The target is the transcription elongation factor GreA/GreB C-terminal domain-containing protein from a Syntrophomonadaceae bacterium, and the binder is a 64-residue minibinder.

Target sequence: MSKKVTLSKFVFDRLSKHMEDFTDVQNKLLNDNEIVPATERKTHQEIFMQYINHLERLLKEAQITDSEDKSLPCVTLGSVVELENLENKRINKILVTYPTACSLVDKKIKVSSTSYNSPVGKALFLKKPGDTVEVIAPGGKFKYRIKSVDLMIS

Starting binder sequence: NRYLIYFVMDEIFLAQQAYQNEVDKIRKEVEDEEEAEERIEELEEEYKPIFHRLYLEYQRLLNQ

Here is the predicted structure of the unmutated complex.
């Protein structure tokens, strides 16, 4: 018996559109060796397949509410994640996205960005609000709690 | 190249986190506000070349 996930109508529609567009995005990413090295292509294909399967299940099983709430039940591509640093309790927001050849990073967006496959983004991808994540880097171990995940408003 | 930009952006984010952790530690442990500010200024000078190097790398990758 799985728990029912609730999505707003707004989020449901945007995720549905995202899935419709993702085949083209996937092809662009996988066929550009400067974005995805040829030696890593299969690994990224598997990540994308897992992602799409997850989204399909989510959209199929969700209960839809009539609202404009932008909350997401997990970290998706194009989501803004609110992180609590467990050492000092400070809150930071970070956008989880994918590499592109065009200038999709808008100067109007005032949050840090990471990719699904870089160390920070990889730790967050598909995680849920409430999850604790750890990022290991030369500067040490960084532990965060995911406080919220919201669809990015364009 | 665009792939590598996000690795550099991660390094910038984490360097900012490390810097902020150290600032918070100084403010918690040093009672004298003037002394705390002096130590934070010293910390800023230590991190300045780190951020400068990362920013230059980010710009190099962005312009490729």
């Amino acid at each position: 018996m799985s728990k029912k996930v609730t999505l707003s109508k707004f989020v449901f529609d945007r995720l549905s559109k995202h899935m419709e567009d993702f085949t083209d995005v996937q092809n662009k990413l996988l066929n550009d060796n400067e974005i995805v090295p040829a030696t890593e292509r299969k690994t990224h294909q598997e990540i994308f397949m897992q992602y799409i399967n997850h989204l399909e299940r989510l959209l199929k099983e969700a209960q839809i509410t009539d609202s404009e709430d932008k909350s997401l039940p997990c970290v998706t591509l194009g989501s803004v994640v609110e992180l609590e640093n467990l050492e000092n309790k400070r809150i930071n927001k970070i956008l989880v996205t994918y590499p592109t050849a065009c200038s999709l990073v808008d100067k109007k967006i005032k949050v840090s960005s990471t990719s699904y496959n870089s160390p920070v983004g990889k730790a967050l991808f598909l995680k849920k609000p409430g999850d604790t994540v750890e990022v290991i880097a030369p500067g040490g171990k960084f532990k965060y709690r995911i406080k919220s995940v919201d669809l990015m408003i364009s | 190249n665009r792939y590598l930009i996000y690795f550099v952006m991660d390094e910038i984010f984490l360097a900012q986190q490390a810097y902020q952790n150290e600032v918070d530690k100084i403010r918690k442990e040093v009672e004298d506000e003037e002394e705390a500010e002096e130590r934070i200024e010293e910390l800023e000078e230590e991190y300045k070349p780190i951020f400068h190097r990362l920013y230059l790398e980010y710009q190099r990758l962005l312009n490729q």

Every structure and every outcome below is a computer estimate drawn from predicted interfaces; none has been measured in a laboratory.

## Asn1Tyr + Leu14Val

What happens if the binder's first residue, in the loop before its long helix, becomes Tyr while Leu14, on the helix, becomes Val? The modelled interface deteriorates, and the parent stays as it is. Asn1 had paired backbone to backbone with the target's Glu34; Tyr1 instead lies against Asn33, Glu34 and Pro37. Leu14 had filled space beside Val120, Val135 and Phe142, whereas Val14 meets Ala137, Gly139 and Phe142. The smaller Val may fill this greasy pocket less well, but the two swaps came together, so neither can be blamed alone.

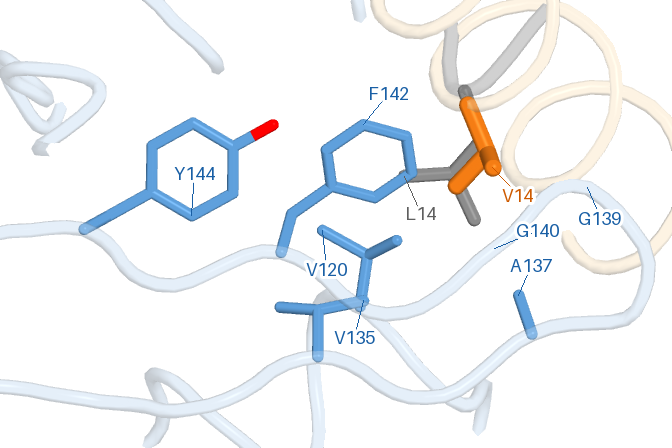
Leu14Val, with the old side chain in gray, the new one in orange and target residues, including Val120, Val135, Ala137 and Phe142, in blue. Dashes in these pictures mark polar contacts in a single prediction; a bond that most other predictions lack is treated as absent in the text.

## Arg2Asp + Gln20Glu

Two polar positions on the binder's helix turn acidic: Arg2 at its start and Gln20 further along. How does the variant compare? It performs about level with the parent in silico, and the parent is kept. Arg2 had hydrogen-bonded to the backbone of the target's Thr100; Asp2 only grazes Glu34, Pro99 and Thr100. Glu20 still rests on Arg90, as Gln20 did, with no salt bridge modelled despite the opposite charges. Perhaps the contact lost at position 2 was worth little, though one swap could be masking the other.

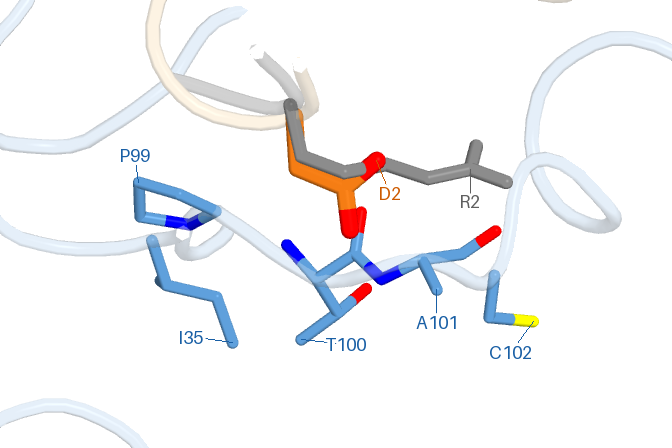
Arg2Asp near the target's Ile35, Pro99 and Thr100.

## Phe13Leu + Gln17Leu

Suppose two neighbors on the same face of the binder's helix, aromatic Phe13 and polar Gln17, both become Leu. What then? This variant underperforms the parent by a wide margin in silico, so neither swap is carried forward. Phe13 had packed on the target's Asn92 and Ile94; Leu13 touches Ile94 and Val120. Gln17 had hydrogen-bonded to Asn85, Asn92 and Tyr144, and all of that disappears, leaving Leu17 against Asn92. Tyr6 also loses Thr97, Ser113 and Thr114. An apolar side chain cannot replace Gln's hydrogen bonds, which may be part of the cost, but the pair doesn't show how much belongs to each position.

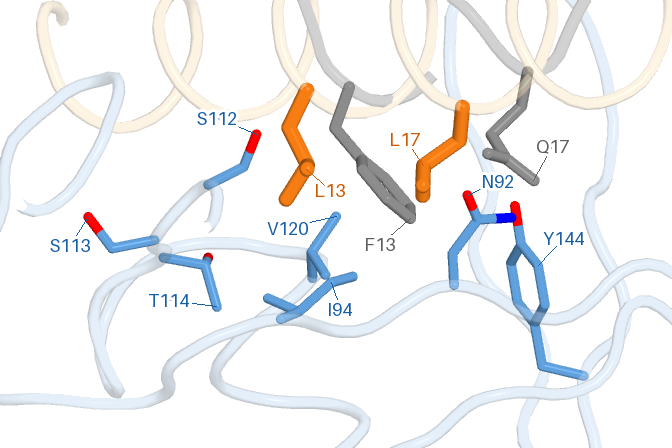
Phe13Leu and Gln17Leu beside the target's Asn92, Ile94, Val120 and Tyr144.

## Asp10His

Asp10 sits on the binder's helix and hydrogen-bonds to the target's Thr114 and Ser118 and to the backbone of Val120. Can His take its place? The predicted effect is strongly negative, and the parent keeps Asp10. With His10 the model finds no placement it trusts, so no new contacts can be read. A plausible reason is that His lacks the compact, negatively charged group that had engaged all three target residues.

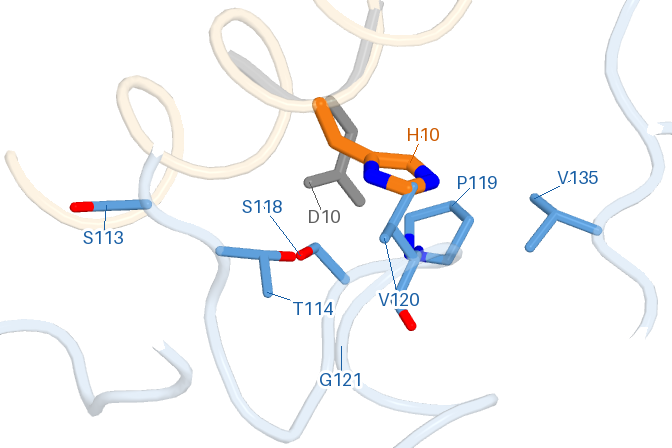
Asp10His, laid onto the earlier design's pose, near the target's Thr114, Ser118 and Val120.

## Arg2Lys + Lys25Arg

Now two positive residues trade identities: Arg2 at the start of the binder's helix becomes Lys, and Lys25, further down, becomes Arg. Does it matter which positive residue sits where? Here the modelled interface improves, and both swaps enter the new parent. Lys2 forms a salt bridge with the target's Asp32, pairs through its backbone with Glu34 and leans on Ile35, giving up the Thr100 contact. Lys25 had no steady partner, while Arg25 forms a salt bridge with Glu87. Tyr3 loses a hydrogen bond to Glu40. Pairing opposite charges probably helps, but the gain belongs to the two swaps jointly.

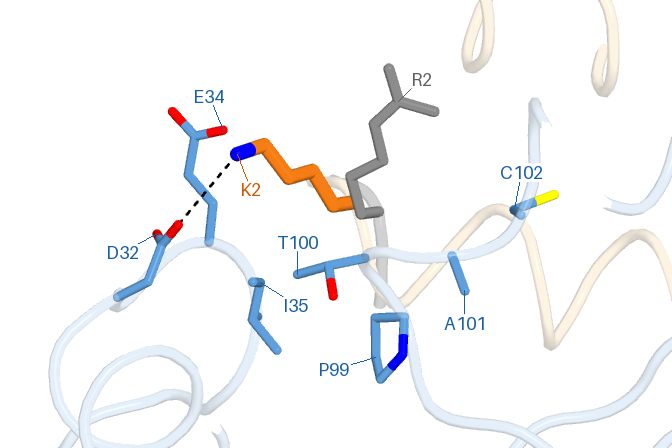
Arg2Lys near the target's Asp32, Glu34, Ile35 and Thr100.

## Met9Glu + Gln17Glu

What if two Glu residues go into the binder's helix, replacing Met9 and Gln17? The variant ranks below the parent in silico, and the parent is unchanged. Met9 had packed on the target's Ser113, to which Glu9 hydrogen-bonds instead. Glu17 keeps every contact Gln17 had: hydrogen bonds to Asn85, Asn92 and Tyr144, and packing on Phe142 and Tyr144. Elsewhere, Tyr6 loses Cys102 and Phe13 loses Ile94. Those losses may contribute, but which swap matters more is not yet clear.

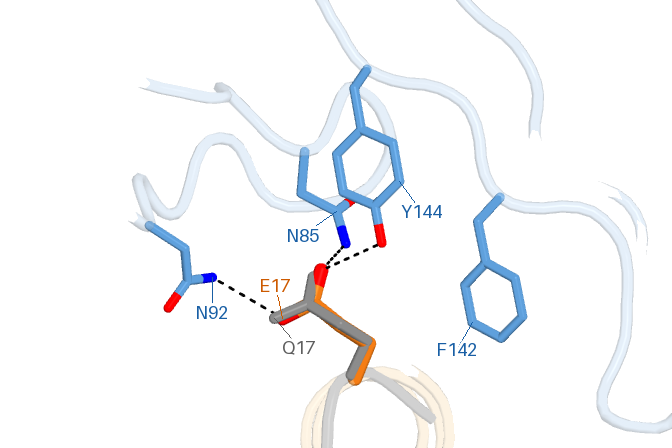
Gln17Glu among the target's Asn85, Asn92, Phe142 and Tyr144.

## Phe13Leu

Phe13 was replaced by Leu once before, in company with another swap. What does Phe13Leu do by itself? The modelled interface deteriorates severely, and Phe13 stays in the parent. Phe13 had lain firmly on the target's Asn92 and Ile94; Leu13 makes only passing contact with Ile94 and Val120. The disturbance spreads along the binder: Leu14 loses Val135, and Gln17 loses its hydrogen bonds to Asn92 and Tyr144. Leu is apolar too, so greasiness alone does not seem to be enough; the larger aromatic ring probably matters.

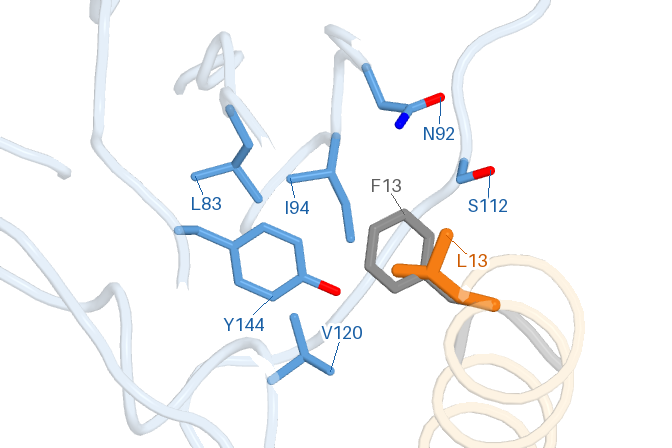
Phe13Leu near the target's Asn92, Ile94, Val120 and Tyr144.

## Gln17Glu

And Gln17Glu, without the change at Met9? The predicted effect is again negative, so Gln17 remains. This swap is therefore enough to weaken the predicted interface, although what Met9Glu adds is still unknown. The contacts don't explain the result: Glu17 makes the same hydrogen bonds to the target's Asn85, Asn92 and Tyr144 and the same packing on Phe142 and Tyr144. The remaining difference is charge, and a negative group may be less comfortable than a neutral one beside these uncharged residues.

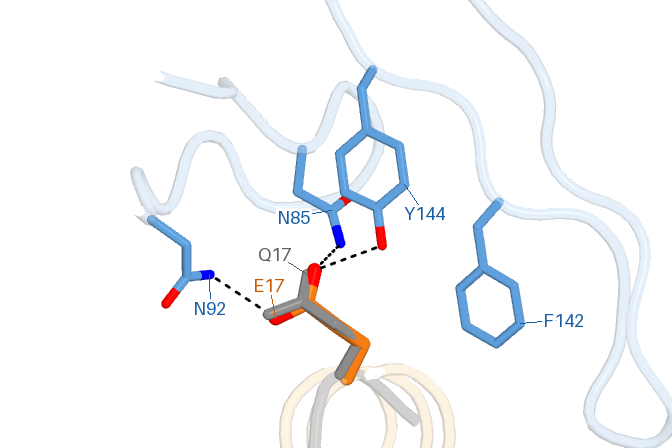
Gln17Glu, on its own, with the target's Asn85, Asn92, Phe142 and Tyr144.

## Phe7Trp + Asp10Glu

Can the binder's helix take slightly larger versions of two side chains, Trp for Phe7 and Glu for Asp10? In silico the variant falls far short of the parent, which carries on unaltered. Phe7 had packed on the target's Asn117, Ser118 and Pro119; Trp7 keeps only Pro119. Glu10 holds its hydrogen bonds to Thr114 and the backbone of Val120, but merely packs on Ser118 where Asp10 had hydrogen-bonded. Tyr3, Leu14 and Asn21 each lose a contact as well. Extra bulk may fit poorly here, though the pair leaves open which swap does the damage.

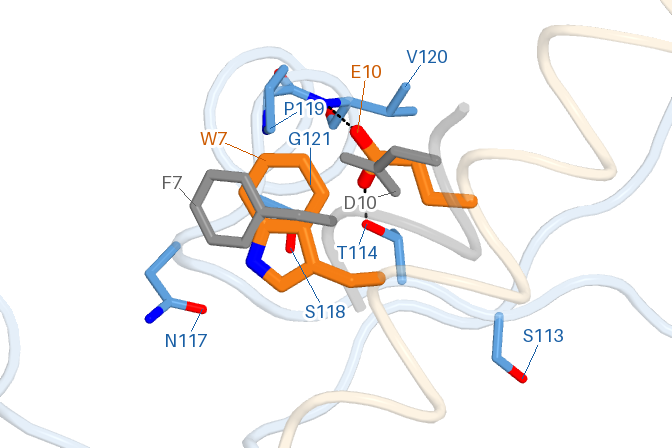
Phe7Trp and Asp10Glu near the target's Thr114, Asn117, Ser118, Pro119 and Val120.

## Gln17Asn

Glu kept Gln17's length and changed its charge. What if the chemistry is kept and the length cut, with Gln17Asn? This variant underperforms in silico, and the parent retains Gln17. Asn17 keeps its hydrogen bond and packing to the target's Tyr144 but loses Asn85, Asn92 and Phe142. Phe13 picks up Leu83 and Tyr144, and Leu14 also reaches Tyr144, yet these gains don't make up the difference. The likeliest reason is simple: Asn is one carbon shorter and cannot reach as many partners.

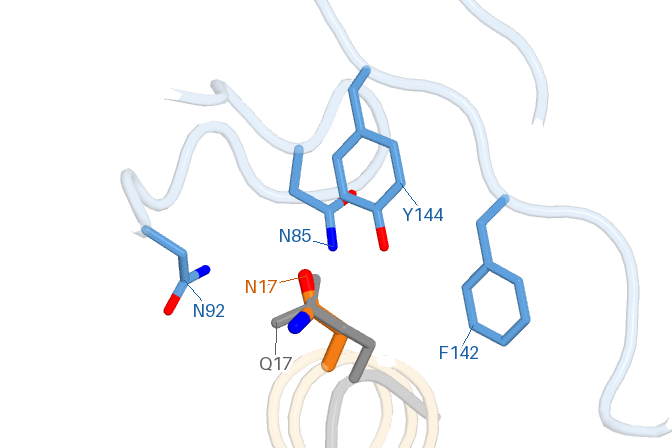
Gln17Asn near the target's Asn85, Asn92, Phe142 and Tyr144.

## Asn21Met

Asn21, on the binder's helix, hydrogen-bonds to the target's Asn85, Glu87 and Asn88. Is it a good idea to give all that up for Met? According to the model, yes: the variant outperforms the parent in silico and replaces it. Met21 keeps its packing on Glu87 and adds Phe142, while the three hydrogen bonds go and Tyr6 loses Cys102. Met's apolar chain against an aromatic ring is a reasonable explanation. Counting hydrogen bonds would have suggested the opposite, a reminder that they don't all carry equal weight.

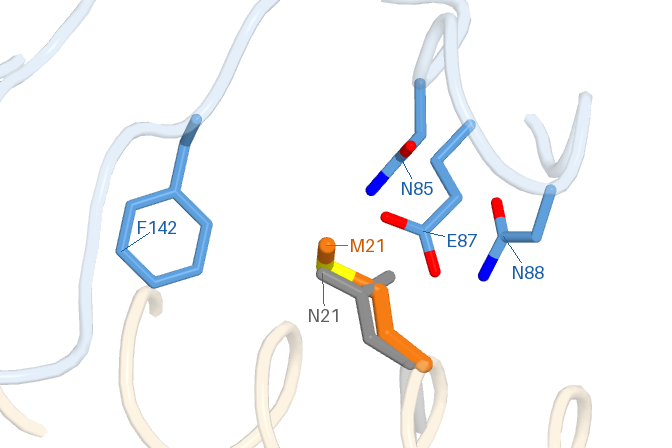
Asn21Met near the target's Asn85, Glu87, Asn88 and Phe142.

## Lys2Arg + Met21Glu

With Met21 now in the parent, what follows if position 21 turns acidic and Lys2 goes back to Arg? The predicted effect is sharply negative, and both residues stay as they were. In this parent Lys2 only brushes the target's Glu34 and Pro99; Arg2 gains a salt bridge with Asp32 and rests on Ile35. Glu21 hydrogen-bonds to Asn85 but loses Phe142, and it lies against Glu87, where two negative charges would be expected to repel. Gln17 also drops its hydrogen bond to Tyr144. Position 21 is the likelier culprit, but the pair doesn't prove it.

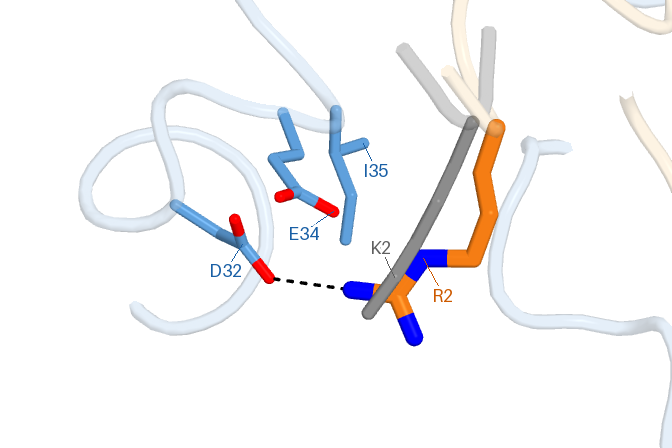
Lys2Arg near the target's Asp32, Glu34 and Ile35.

## Phe13Val + Asp24Val

How do two Val residues fare on the binder's helix, at Phe13 and Asp24? The modelled interface collapses relative to the parent, which is kept. Phe13 had packed on the target's Asn92 and Ile94, and Asp24 had held Asn88 by a hydrogen bond and Arg90 by a salt bridge. The model offers no reliable position for either Val. Val has neither Phe's ring nor Asp's charge, so both losses could count, in unknown shares.

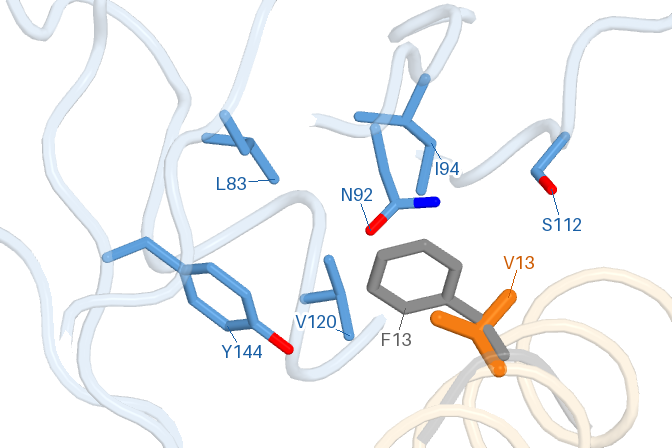
Phe13Val, laid onto the earlier design's pose, near the target's Leu83, Asn92, Ile94 and Tyr144.

## Asn1Ser

Back to the loop before the helix: what does Asn1Ser change? Next to nothing, as the variant and the parent are roughly equal in silico, and the parent keeps Asn1. Asn1 makes only slight contact with the target's Glu34, and so does Ser1. Where a side chain does so little, exchanging one small polar residue for another would be expected to matter little.

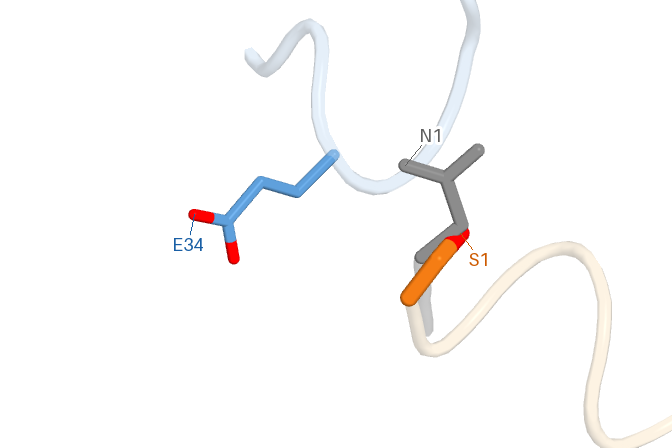
Asn1Ser beside the target's Glu34.

## Phe13Glu + Met21Trp

Next, a charge replaces an aromatic ring at Phe13, while a larger aromatic replaces Met21. What does the model make of it? The variant does far worse than the parent in silico, and neither swap is kept. The old contacts were Phe13 on the target's Asn92 and Ile94, and Met21 on Glu87 and Phe142; the new side chains can't be placed with any certainty. A charged Glu facing apolar Ile94 is a likely problem, but whether Trp21 hurts, helps or does neither cannot be told.

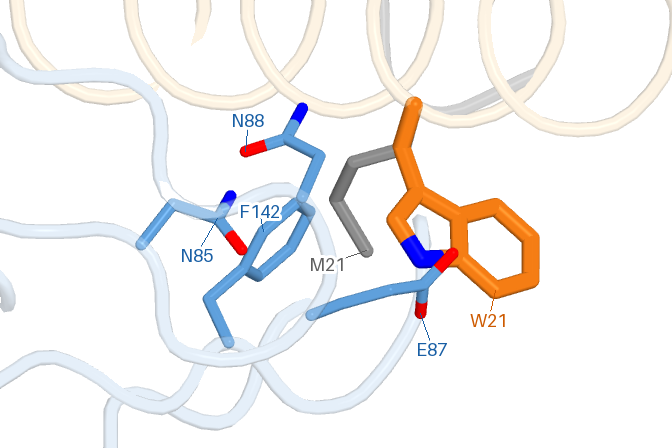
Met21Trp, laid onto the earlier design's pose, near the target's Asn85, Glu87, Asn88 and Phe142.

## Asp10Tyr

Tyr can hydrogen-bond too. Could it stand in for Asp10? The predicted effect is strongly negative, and Asp10 stays. The parent's hydrogen bonds to the target's Thr114, Ser118 and the backbone of Val120 have no dependable replacement, because the model can't settle on a pose. Tyr is much bulkier than Asp and carries no charge, either of which could be the trouble.

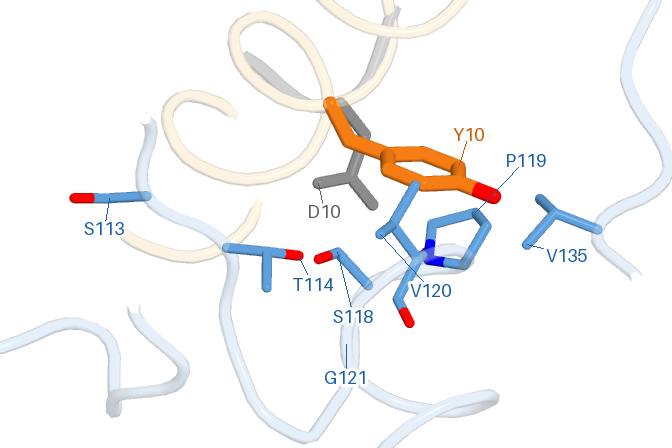
Asp10Tyr, laid onto the earlier design's pose, near the target's Thr114, Ser118, Pro119 and Val120.

## Met9Lys + Phe13Leu

What if Met9 becomes Lys while Phe13 becomes Leu once more? The modelled interface deteriorates greatly, and the parent is untouched. Met9 had packed on the target's Ser113 and Phe13 on Asn92 and Ile94; neither new side chain is placed dependably. Phe13Leu alone was already very costly in an earlier parent, so losing the ring may account for much of this. Met9Lys can't be judged from the pair.

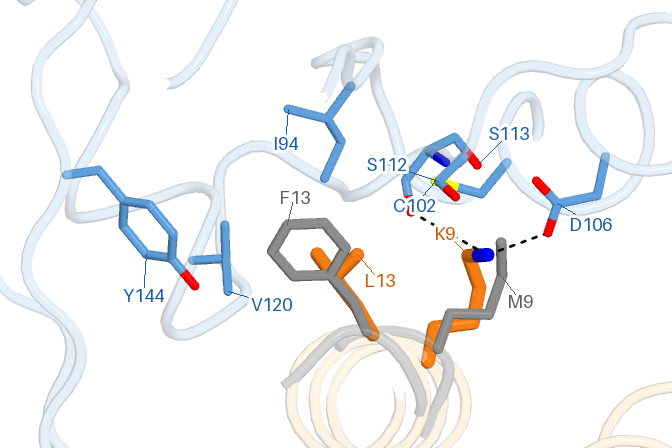
Met9Lys and Phe13Leu near the target's Ile94, Cys102, Ser113 and Val120.

## Asp10Met

Met suited position 21. Does it suit position 10? Here the variant trails the parent badly in silico, so Asp10 is retained. No trustworthy pose emerges to show what Met10 would touch. What it lacks is clear, though: an apolar side chain can't supply the hydrogen bonds Asp10 makes to the target's Thr114, Ser118 and Val120 backbone.

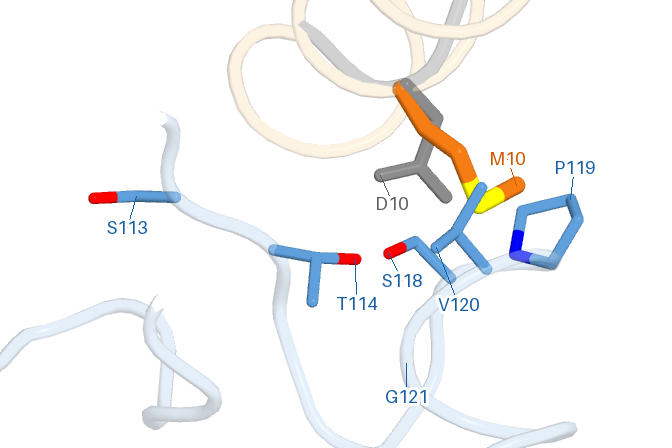
Asp10Met, laid onto the earlier design's pose, near the target's Thr114, Ser118 and Val120.

## Asp10Asn + Met21Val

Asn is nearly the same size as Asp but has no charge. What happens with Asp10Asn, joined by Met21Val? The predicted effect is heavily negative, and the parent stands. Neither side chain is placed with assurance, so there are no new contacts to set against Asp10's hydrogen bonds or Met21's packing on the target's Glu87 and Phe142. Losing the charge at 10 and bulk at 21 may both matter, but this pair can't separate them.

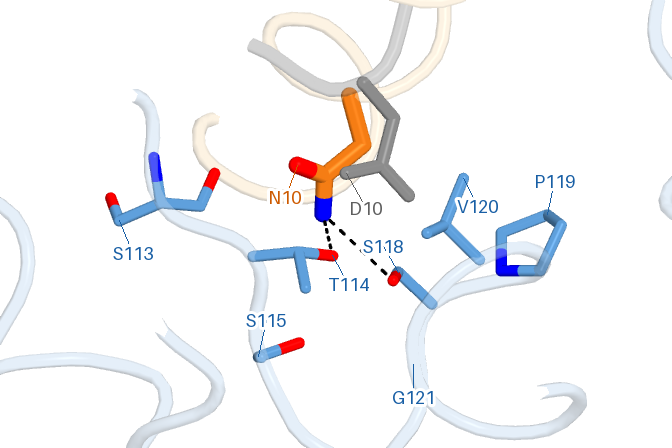
Asp10Asn near the target's Thr114, Ser118, Pro119 and Val120.

## What this target wants from a binder

The best design overall is the last parent: the starting binder with Arg2Lys + Lys25Arg and Asn21Met. Its interface is predicted with confidence and to be better than the start's, though whether it binds is unknown.

Final binder sequence: NKYLIYFVMDEIFLAQQAYQMEVDRIRKEVEDEEEAEERIEELEEEYKPIFHRLYLEYQRLLNQ

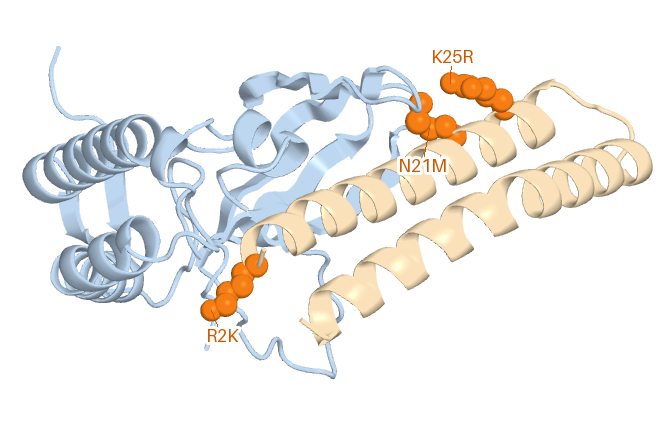
The whole final complex, with the target in pale blue, the binder in pale orange and the side chains that differ from the start as orange spheres.

So what do the predictions favor? One face of a single helix carries the interface. At position 10 they favor Asp, facing the target's Thr114, Ser118 and Val120: His, Tyr and Met each fail badly alone, while Asn and Glu fail only in pairs, so their own cost is uncertain. At position 13 they favor Phe against Asn92 and Ile94. Leu alone is very costly, and Val and Glu did no better in company.

At position 17 the best choice is a side chain both neutral and long enough. Gln meets both needs beside Asn85, Phe142 and Tyr144; Glu and Asn each miss one. At position 21, apolar Met beside Phe142 is preferred to Asn, while Glu, Trp and Val were tried only with other swaps.

Positive residues at 2 and 25 are favored as a pair. Arg25 faces Glu87 in a salt bridge, but Lys2's contacts shift from model to model, so its share is doubtful. Leu14 and Asp24 make sensible contacts, with Val120, Val135 and Phe142 and with Asn88 and Arg90 respectively, though neither was tested alone. Position 1 seems tolerant of a small polar residue.

What to avoid, then, is removing Asp10's acid or Phe13's ring, and judging a swap by its hydrogen bonds alone: Met21 gave up three and was still predicted to be better, while Glu17 kept all of its own and was predicted to be worse.